Designing a minibinder against a phage replisome organiser

The target is a Bacillota protein containing a phage replisome organiser N-terminal domain, and the sequence used may cover just one domain.

Target sequence: MADNKKYYYLKLKENFFESEEMALLEGQENGMEYSLILLKMYLRSLKGEGKLMFRNLIPYTPETLARVLRHDERIVKEAIDIFEGLGLIEKLDGGAIFMTDIQNFIGESSTEADRKRAYRAKIEKEREMEAQGKG

The starting binder has 74 residues and meets the target with two helices.

Starting sequence: QSNGGGGSSSEEKREELREKEKEKKALKKKIKKAVKAFRKAPDPEDRPKLLEEIQKLLKDARLVRREIERILSQ

Modelled complex:
Amino acid sequence: MADNKKYYYLKLKENFFESEEMALLEGQENGMEYSLILLKMYLRSLKGEGKLMFRNLIPYTPETLARVLRHDERIVKEAIDIFEGLGLIEKLDGGAIFMTDIQNFIGESSTEADRKRAYRAKIEKEREMEAQGKG
Amino acid sequence: QSNGGGGSSSEEKREELREKEKEKKALKKKIKKAVKAFRKAPDPEDRPKLLEEIQKLLKDARLVRREIERILSQ
């Protein structure tokens, strides 16, 4: 019985590392390791649409997150503090970490992005009808 | 069997942690405010000073985190 496994992808823009937040992060002591931790967290959050949950049930603690990412626990705790300050993550009720910009990196458009596109199309169509009323 | 003595080093440790967590929370607020100001800065002249402030605040936050971990390891 074969399982049809799906893989999720990050869509990184060519300028991902050129943002001011990444420059601030990489300028810190251990900044290169912090940057790698951030990427690993993005990848691990994909199946939860930005929410870091073990098996969709239990929020990762910094300790368990460090083990699965294979980084030193103290470095991960520092990174989490920095990411939160920079607005790259939030802590949700219940303690789960959410990757705040995840929607910029997933392959499918979000429901919110779809609503925004539909709204703009509606507005443009209404303006075209107003202009066409000349005919 | 109530006893007014004992446990003072435990309580001192908890109080020290409480003060450091308060300091960490205050730094987090300062960082968020500085980052918001940096993102909104219209003039290139203001950006280097704001960037320097954020760098200092991030270093301070890292040092407070290290102090918290030191206390917890006692």
């Amino acid at each position: 019985m074969a399982d049809n496994k799906k893989y999720y992808y990050l869509k990184l823009k060519e300028n991902f590392f050129e943002s001011e937040e990444m420059a601030l992060l990489e300028g810190q002591e251990n900044g290169m390791e912090y940057s790698l931790i951030l990427l690993k967290m993005y990848l691990r959050s994909l199946k939860g649409e930005g929410k870091l949950m073990f098996r969709n049930l239990i929020p990762y603690t910094p300790e368990t997150l460090a083990r699965v990412l294979r980084h030193d626990e103290r470095i991960v705790k520092e990174a989490i503090d920095i990411f939160e300050g920079l607005g790259l993550i939030e802590k949700l009720d219940g303690g789960a970490i959410f990757m705040t910009d995840i929607q910029n990196f997933i392959g499918e458009s979000s429901t919110e992005a779809d609503r925004k596109r539909a709204y703009r199309a509606k507005i443009e169509k209404e303006r075209e009808m107003e202009a066409q009323g000349k005919g | 069997q109530s006893n007014g003595g004992g446990g003072s080093s435990s309580e001192e440790k908890r109080e020290e942690l409480r003060e450091k967590e308060k300091e960490k929370k205050a730094l987090k607020k300062k960082i968020k405010k500085a980052v918001k100001a940096f993102r909104k800065a219209p003039d290139p002249e203001d950006r280097p000073k704001l960037l320097e402030e954020i760098q200092k605040l991030l270093k301070d936050a890292r040092l407070v985190r290290r102090e918290i971990e030191r206390i917890l390891s006692q």

The target's site is mostly helical and rich in acids: E20, E21, E29, E78, D81 and E84. Among them lie the uncharged L24, Q28, I82, G85 and L86, with basic R74 and K77 at one edge. All structures here are predictions, and changes in binding come from a computational model that scores those interfaces, with nothing measured.

Each variant is made from the best design so far, called the reference, and compared with it. Target residues are always labelled as such, and all others are the binder's.

1. Problem: How does the starting design fare with G7->K and Q55->A? Solution: The variant is far inferior by the score. Position 7 has no steady contact in either form. On the second helix, Q55 lies against target L24 and hydrogen-bonds to target Q28, whereas alanine only grazes them. That lost reach is the likelier cause.

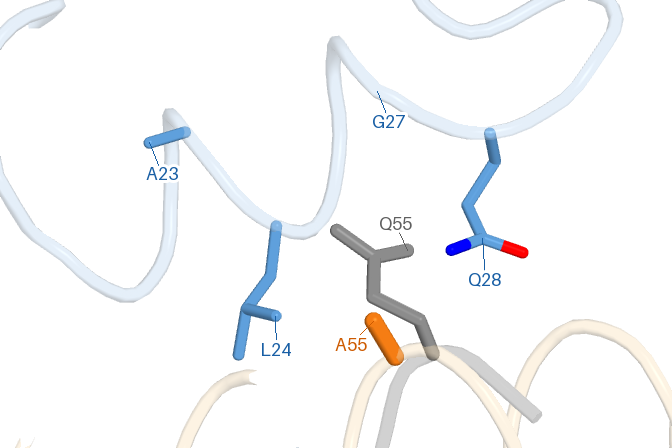
Q55->A beside target L24 and Q28, with the old side chain gray, the new one orange and target residues blue. Only one of the repeated predictions is pictured each time, with dashes for its possible hydrogen bonds; the description keeps to bonds found in a majority of the models.

2. Problem: What follows from L51->M with R66->K? Solution: By the score, this pair is far inferior. Methionine covers target L24 as leucine did. R66, on the second helix, forms salt bridges with target E29 and E78, but lysine keeps only the link to E29. Its smaller charged group may span these acids less well, though either mutation could contribute.

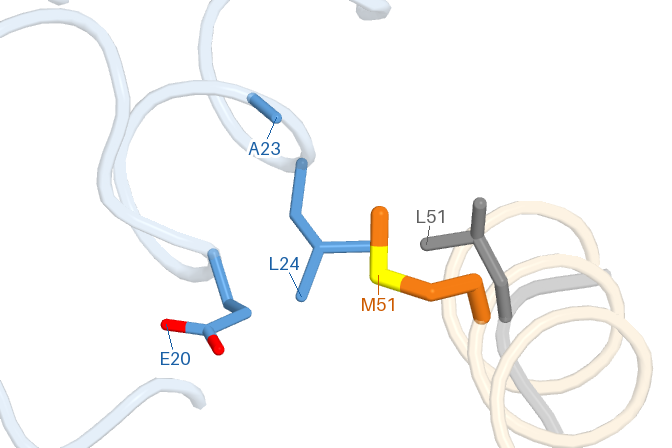
L51->M near target E20, A23 and L24.

3. Problem: How do I31->M and R62->M compare with the reference? Solution: They are inferior by the score. Either residue at 31, on the first helix, rests on target G85. Methionine at 62 touches target I82 but gives up arginine's hydrogen bond to target Q28 and salt bridge to target E29, probably a poor exchange in so polar a spot.

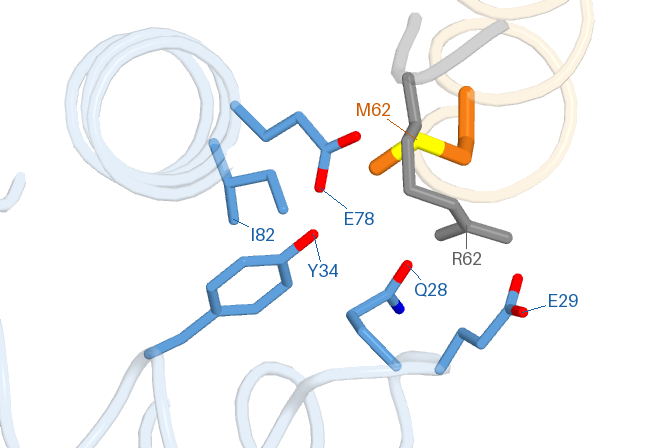
R62->M among target Q28, E29, Y34, E78 and I82.

4. Problem: What happens with R66->A and E69->R? Solution: The score rates the result far inferior. A66 has no steady contact, so the salt bridges to target E29 and E78 disappear. Near the end of the second helix, E69 pairs with target K77, whereas R69 sits against target R74, where like charges would be expected to repel.

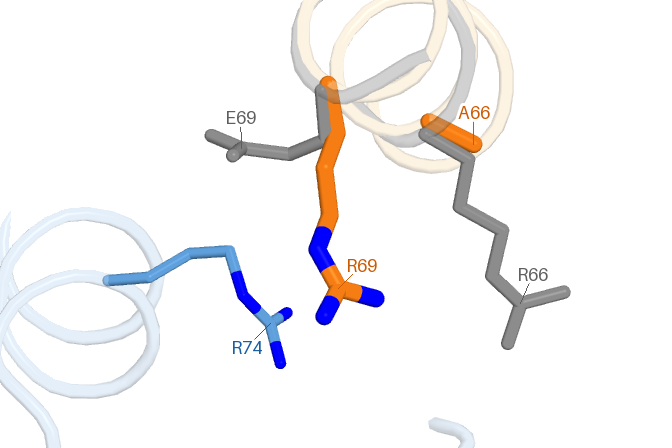
R66->A and E69->R near target R74, with the old binder overlaid on the new pose.

5. Problem: What is the effect of G5->L and E21->N, both on the binder's first helix? Solution: The variant proves far inferior by the score. Neither original residue steadily touches the target, yet the model can no longer place the binder reliably. The contacts do not explain why.

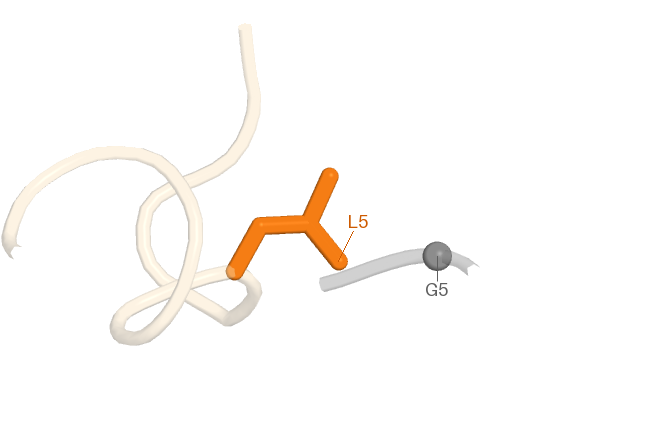
G5->L, with the variant overlaid on the earlier pose and no target residue close enough to draw.

6. Problem: How does G4->I fare alongside I31->M? Solution: This variant is superior by the score and becomes the reference, carrying both mutations forward. Position 4 stays clear of the target, M31 lies on target G85 as isoleucine did, and K32 loses its contact there. Flexible methionine may suit the surface left open by a glycine, but the contacts show no clear reason for the gain.

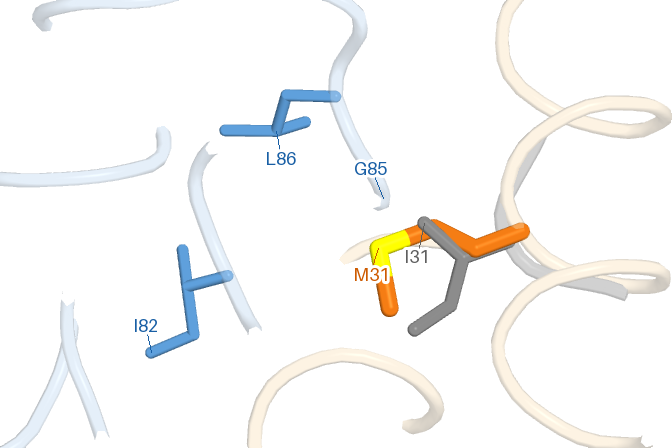
I31->M beside target I82, G85 and L86.

7. Problem: What do S9->T and R62->M do to the new reference? Solution: They leave it far inferior by the score. Position 9 makes no steady contact either way. M62 settles against target E78 and I82 but cannot reproduce arginine's polar bonds to target Q28 and E29. E69 also loses its salt bridge to target K77, so the disturbance seems to extend along the helix.

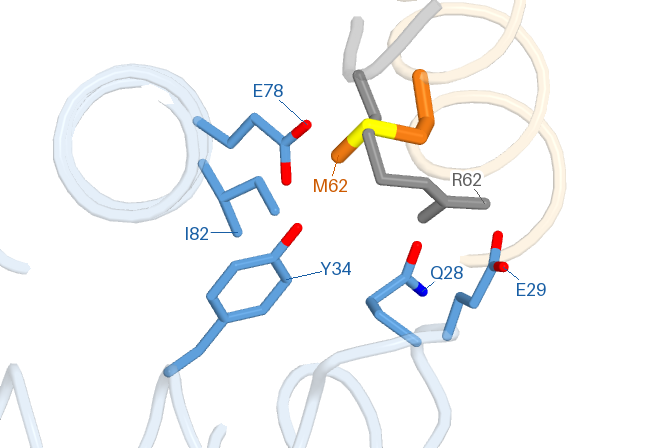
R62->M with target Q28, E29, Y34, E78 and I82.

8. Problem: And if R62->M is paired with F38->Y? Solution: The outcome is far inferior by the score. On the first helix, tyrosine leans on target E20 much as phenylalanine did, while R47 loses its salt bridge to that acid. M62 again lacks the bonds to target Q28 and E29. Its recurrence with different partners makes it the main suspect.

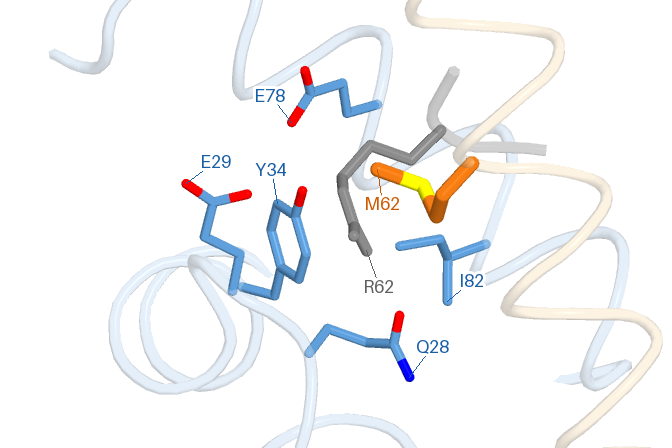
R62->M near target Q28, E29, E78 and I82.

9. Problem: Where do K59->Q and R66->Y leave the design? Solution: It ends up far inferior by the score. K59 only brushes target Q28, so glutamine has little to forfeit. Uncharged Y66 finds no steady contact in place of the salt bridges to target E29 and E78, and R62 loses its hydrogen bond to target Q28. The change at 66 probably matters more.

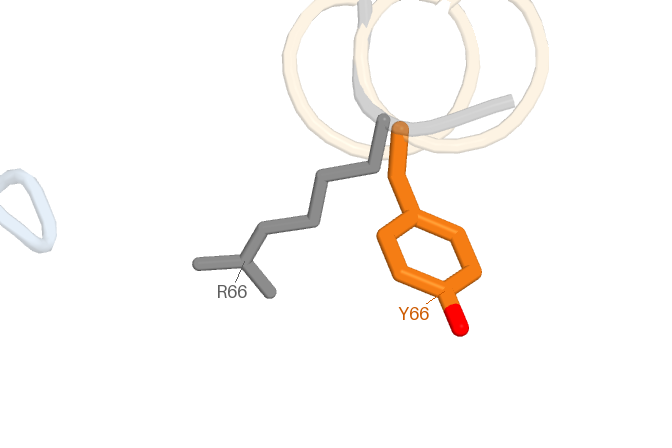
R66->Y, with the old binder overlaid on the new pose and no target residue close enough to draw.

10. Problem: What comes of K24->L with F38->K? Solution: By the score the variant is superior, and both mutations pass into the new reference. F38 merely rests on target E20, whereas K38 forms salt bridges with target E20 and E21. Binder L24 still touches target D81, and K28, a helical turn away, takes over the salt bridge. Better charge matching is a plausible explanation, although neither mutation is tested alone.

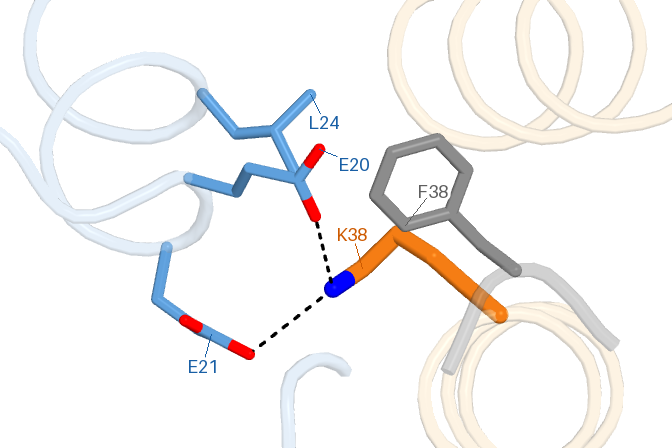
F38->K beside target E20, E21 and L24.

11. Problem: How does the design respond to R66->E and E69->R? Solution: The swap is far inferior by the score. E66 puts a negative charge beside target E29, where arginine had a salt bridge. R69 reaches target E78, but it abandons the pairing with target K77 and crowds target R74. Both positions now face a like charge, which probably outweighs the new bridge.

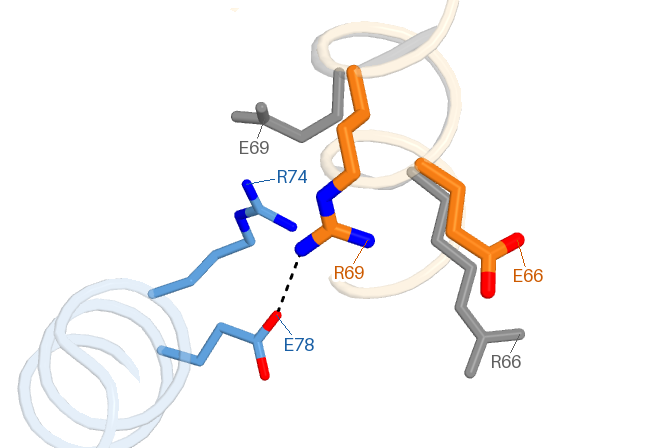
R66->E and E69->R near target R74 and E78, with the old binder overlaid on the new pose.

12. Problem: What results from R62->L and E69->S? Solution: The score places this variant far below the reference. In the reference, R62 hydrogen-bonds to target Q28 and lies against target Y34 and E78, while E69 pairs with target K77. Leucine cannot make that hydrogen bond and serine has no charge. The variant has no dependable predicted pose, so its own contacts are unknown.

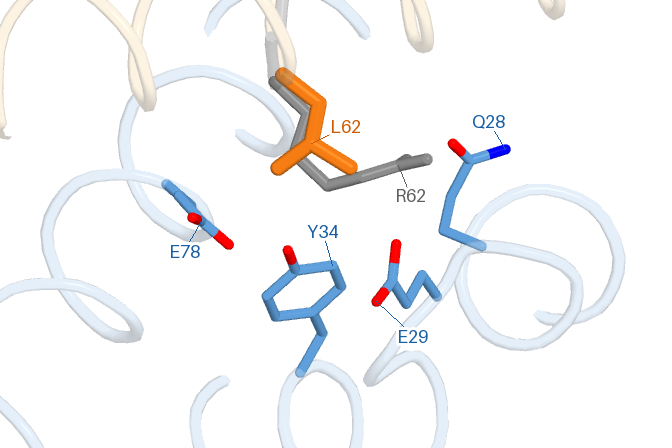
R62->L near target Q28, E29, Y34 and E78, with the variant overlaid on the earlier pose.

13. Problem: How do M31->S and R66->N compare? Solution: The variant is about level by the score, and the reference stays. S31 keeps the contact with target G85 and adds a hydrogen bond to its backbone. N66 only skims target R74 and E78, losing arginine's salt bridges. The new bond may offset that loss, or R66 may matter less than earlier variants suggest.

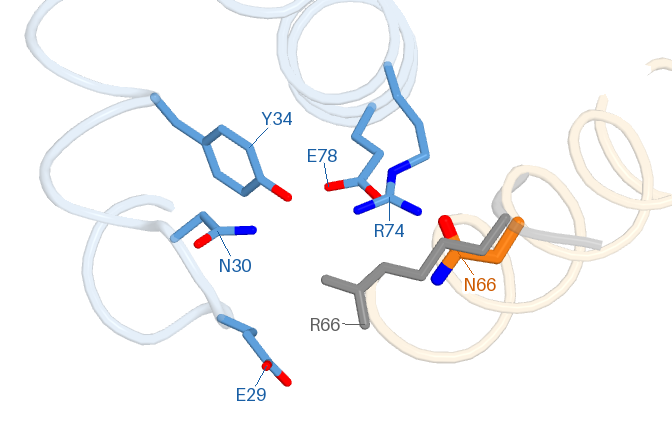
R66->N near target E29, N30, Y34, R74 and E78.

14. Problem: What happens on the first helix with V35->L and R39->E? Solution: The design becomes far inferior by the score. R39 pairs with target E21 and hydrogen-bonds to the backbone of target L86, and glutamate does neither. The binder shifts, bringing E39 against target G27 and extending position 35 from target L86 to Q28 and I82. Reversed charge or added bulk could be displacing it.

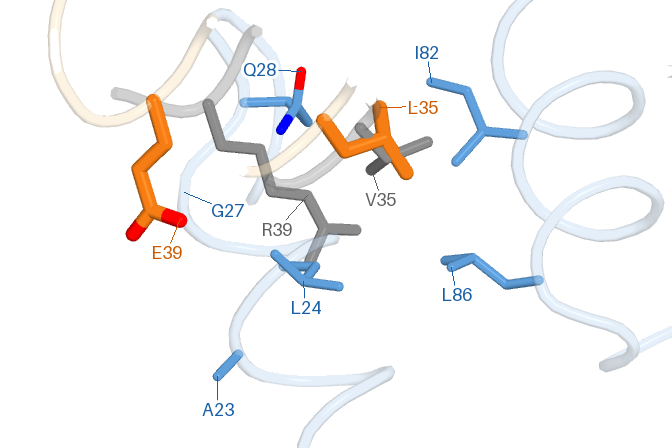
V35->L and R39->E near target L24, G27, Q28, I82 and L86, with the old binder overlaid on the new pose.

15. Problem: What is the outcome of Q55->D with E69->R? Solution: Together they are far inferior by the score. D55 still touches target L24 but brings a negative charge to a hydrophobic contact on an acidic face. R69 again exchanges target K77 for E78 and sits close to target R74. R62 also loses its bond to target Q28, and either mutation could be responsible.

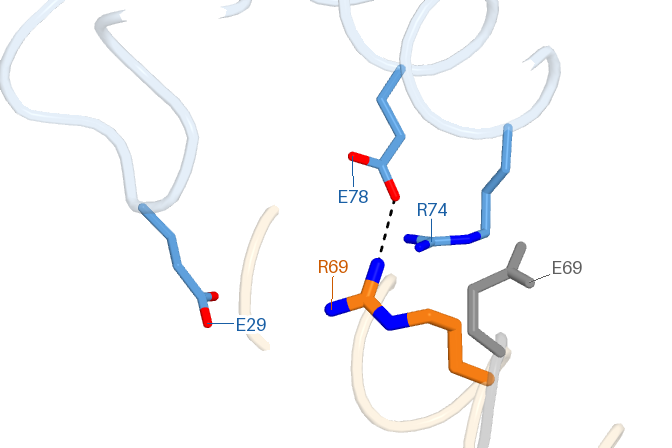
E69->R near target E29, R74 and E78, with the old binder overlaid on the new pose.

16. Problem: How does L51->M fare with R65->Y? Solution: The combination is far inferior by the score. M51 preserves leucine's contacts with target E20 and L24. On the second helix, R65 lies along target K77 and E78 and pairs with target D81, whereas tyrosine retains only E78. The binder shifts, suggesting that arginine helps hold it in position.

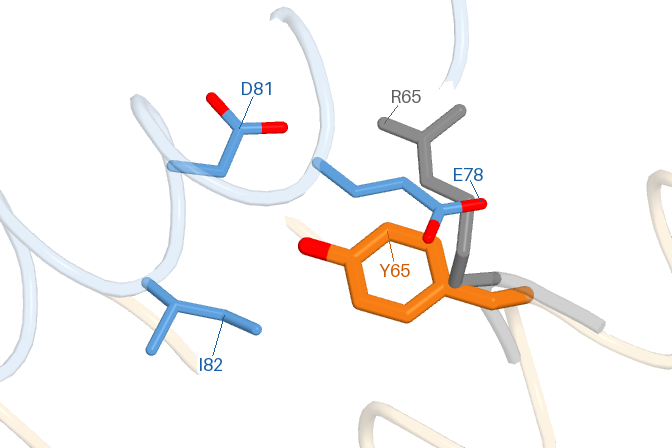
R65->Y near target E78, D81 and I82, with the old binder overlaid on the new pose.

17. Problem: What do M31->F and R62->A produce? Solution: They give a variant that is far inferior by the score. Phenylalanine spreads beyond target G85 onto I82 and L86, while L58 loses its contact with target L86. A62 scarcely reaches target Q28 and leaves target Y34 and E78. Losing arginine probably costs more than any benefit from the ring, which may itself crowd the interface.

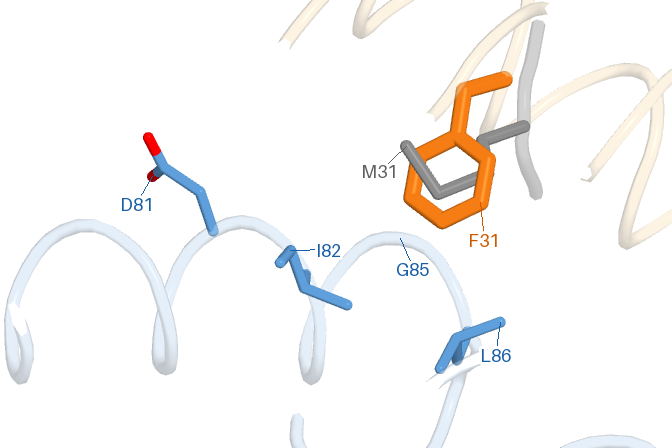
M31->F beside target D81, I82, G85 and L86.

18. Problem: What follows from K28->E and K59->M? Solution: The score marks the variant as far inferior. Position 59 loses only a glancing touch on target Q28. On the first helix, K28 forms salt bridges with target D81 and E84, whereas E28 loses them and sits near the like-charged D81. Repulsion is the likely main cause.

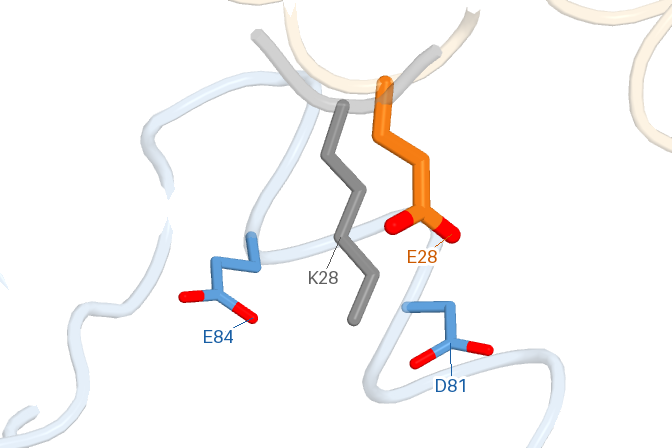
K28->E beside target D81 and E84.

19. Problem: How do Q55->I and R65->K affect the design? Solution: The result is far inferior by the score. In the reference, Q55 rests on target L24, and R65 contacts target K77, E78 and D81. Isoleucine adds branching near the backbone, and lysine keeps the charge with fewer ways to hydrogen-bond. No trustworthy pose emerges to show which change matters.

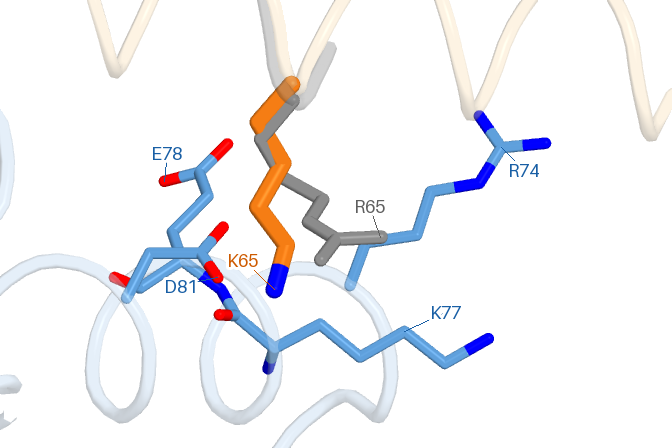
R65->K near target R74, K77, E78 and D81, with the variant overlaid on the earlier pose.

The best design is variant 10, which carries G4->I, K24->L, I31->M and F38->K. It is far superior to the start by the score, and its interface is predicted with confidence.

Final sequence: QSNIGGGSSSEEKREELREKEKELKALKKKMKKAVKAKRKAPDPEDRPKLLEEIQKLLKDARLVRREIERILSQ

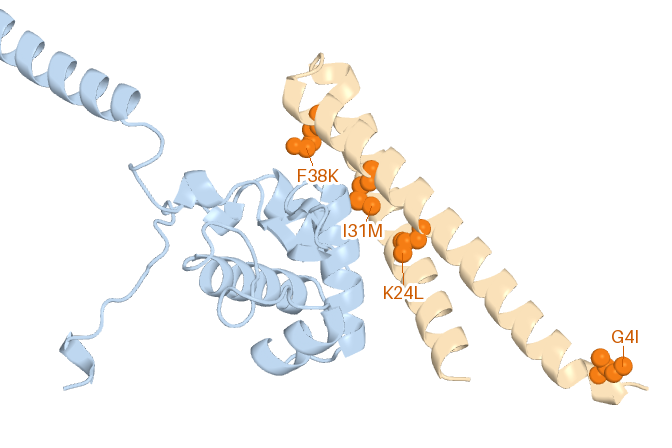
The final complex, with the target pale blue, the binder pale orange and side chains that differ from the start shown as orange spheres.

The predictions favor a binder with positive charges surrounding a hydrophobic centre. Because the mutations come in pairs, preferences at single positions remain inferences. On the first helix, K28 serves target D81 and E84, K32 also meets target E84, and K38 and R39 face the target's E20 and E21 patch, joined by R47 from the second helix. In the centre, V35, L51, I54 and L58, together with Q55, cover target L24, I82 and L86. Position 31 lies on target G85, where methionine is retained and serine appears tolerable.

Further along the second helix, the predictions favor arginine at 62 for target Q28 and E78, and at 65 for target D81. R66 suits target E29 and E78, although one variant with asparagine there holds level. Position 69 favors glutamate, which pairs with target K77.

The changes to avoid, by these predictions, are acids at 28, 39, 55 or 66, arginine at 69 beside target R74, nonpolar residues at 55 or 62, and tyrosine or even lysine at 65 or 66.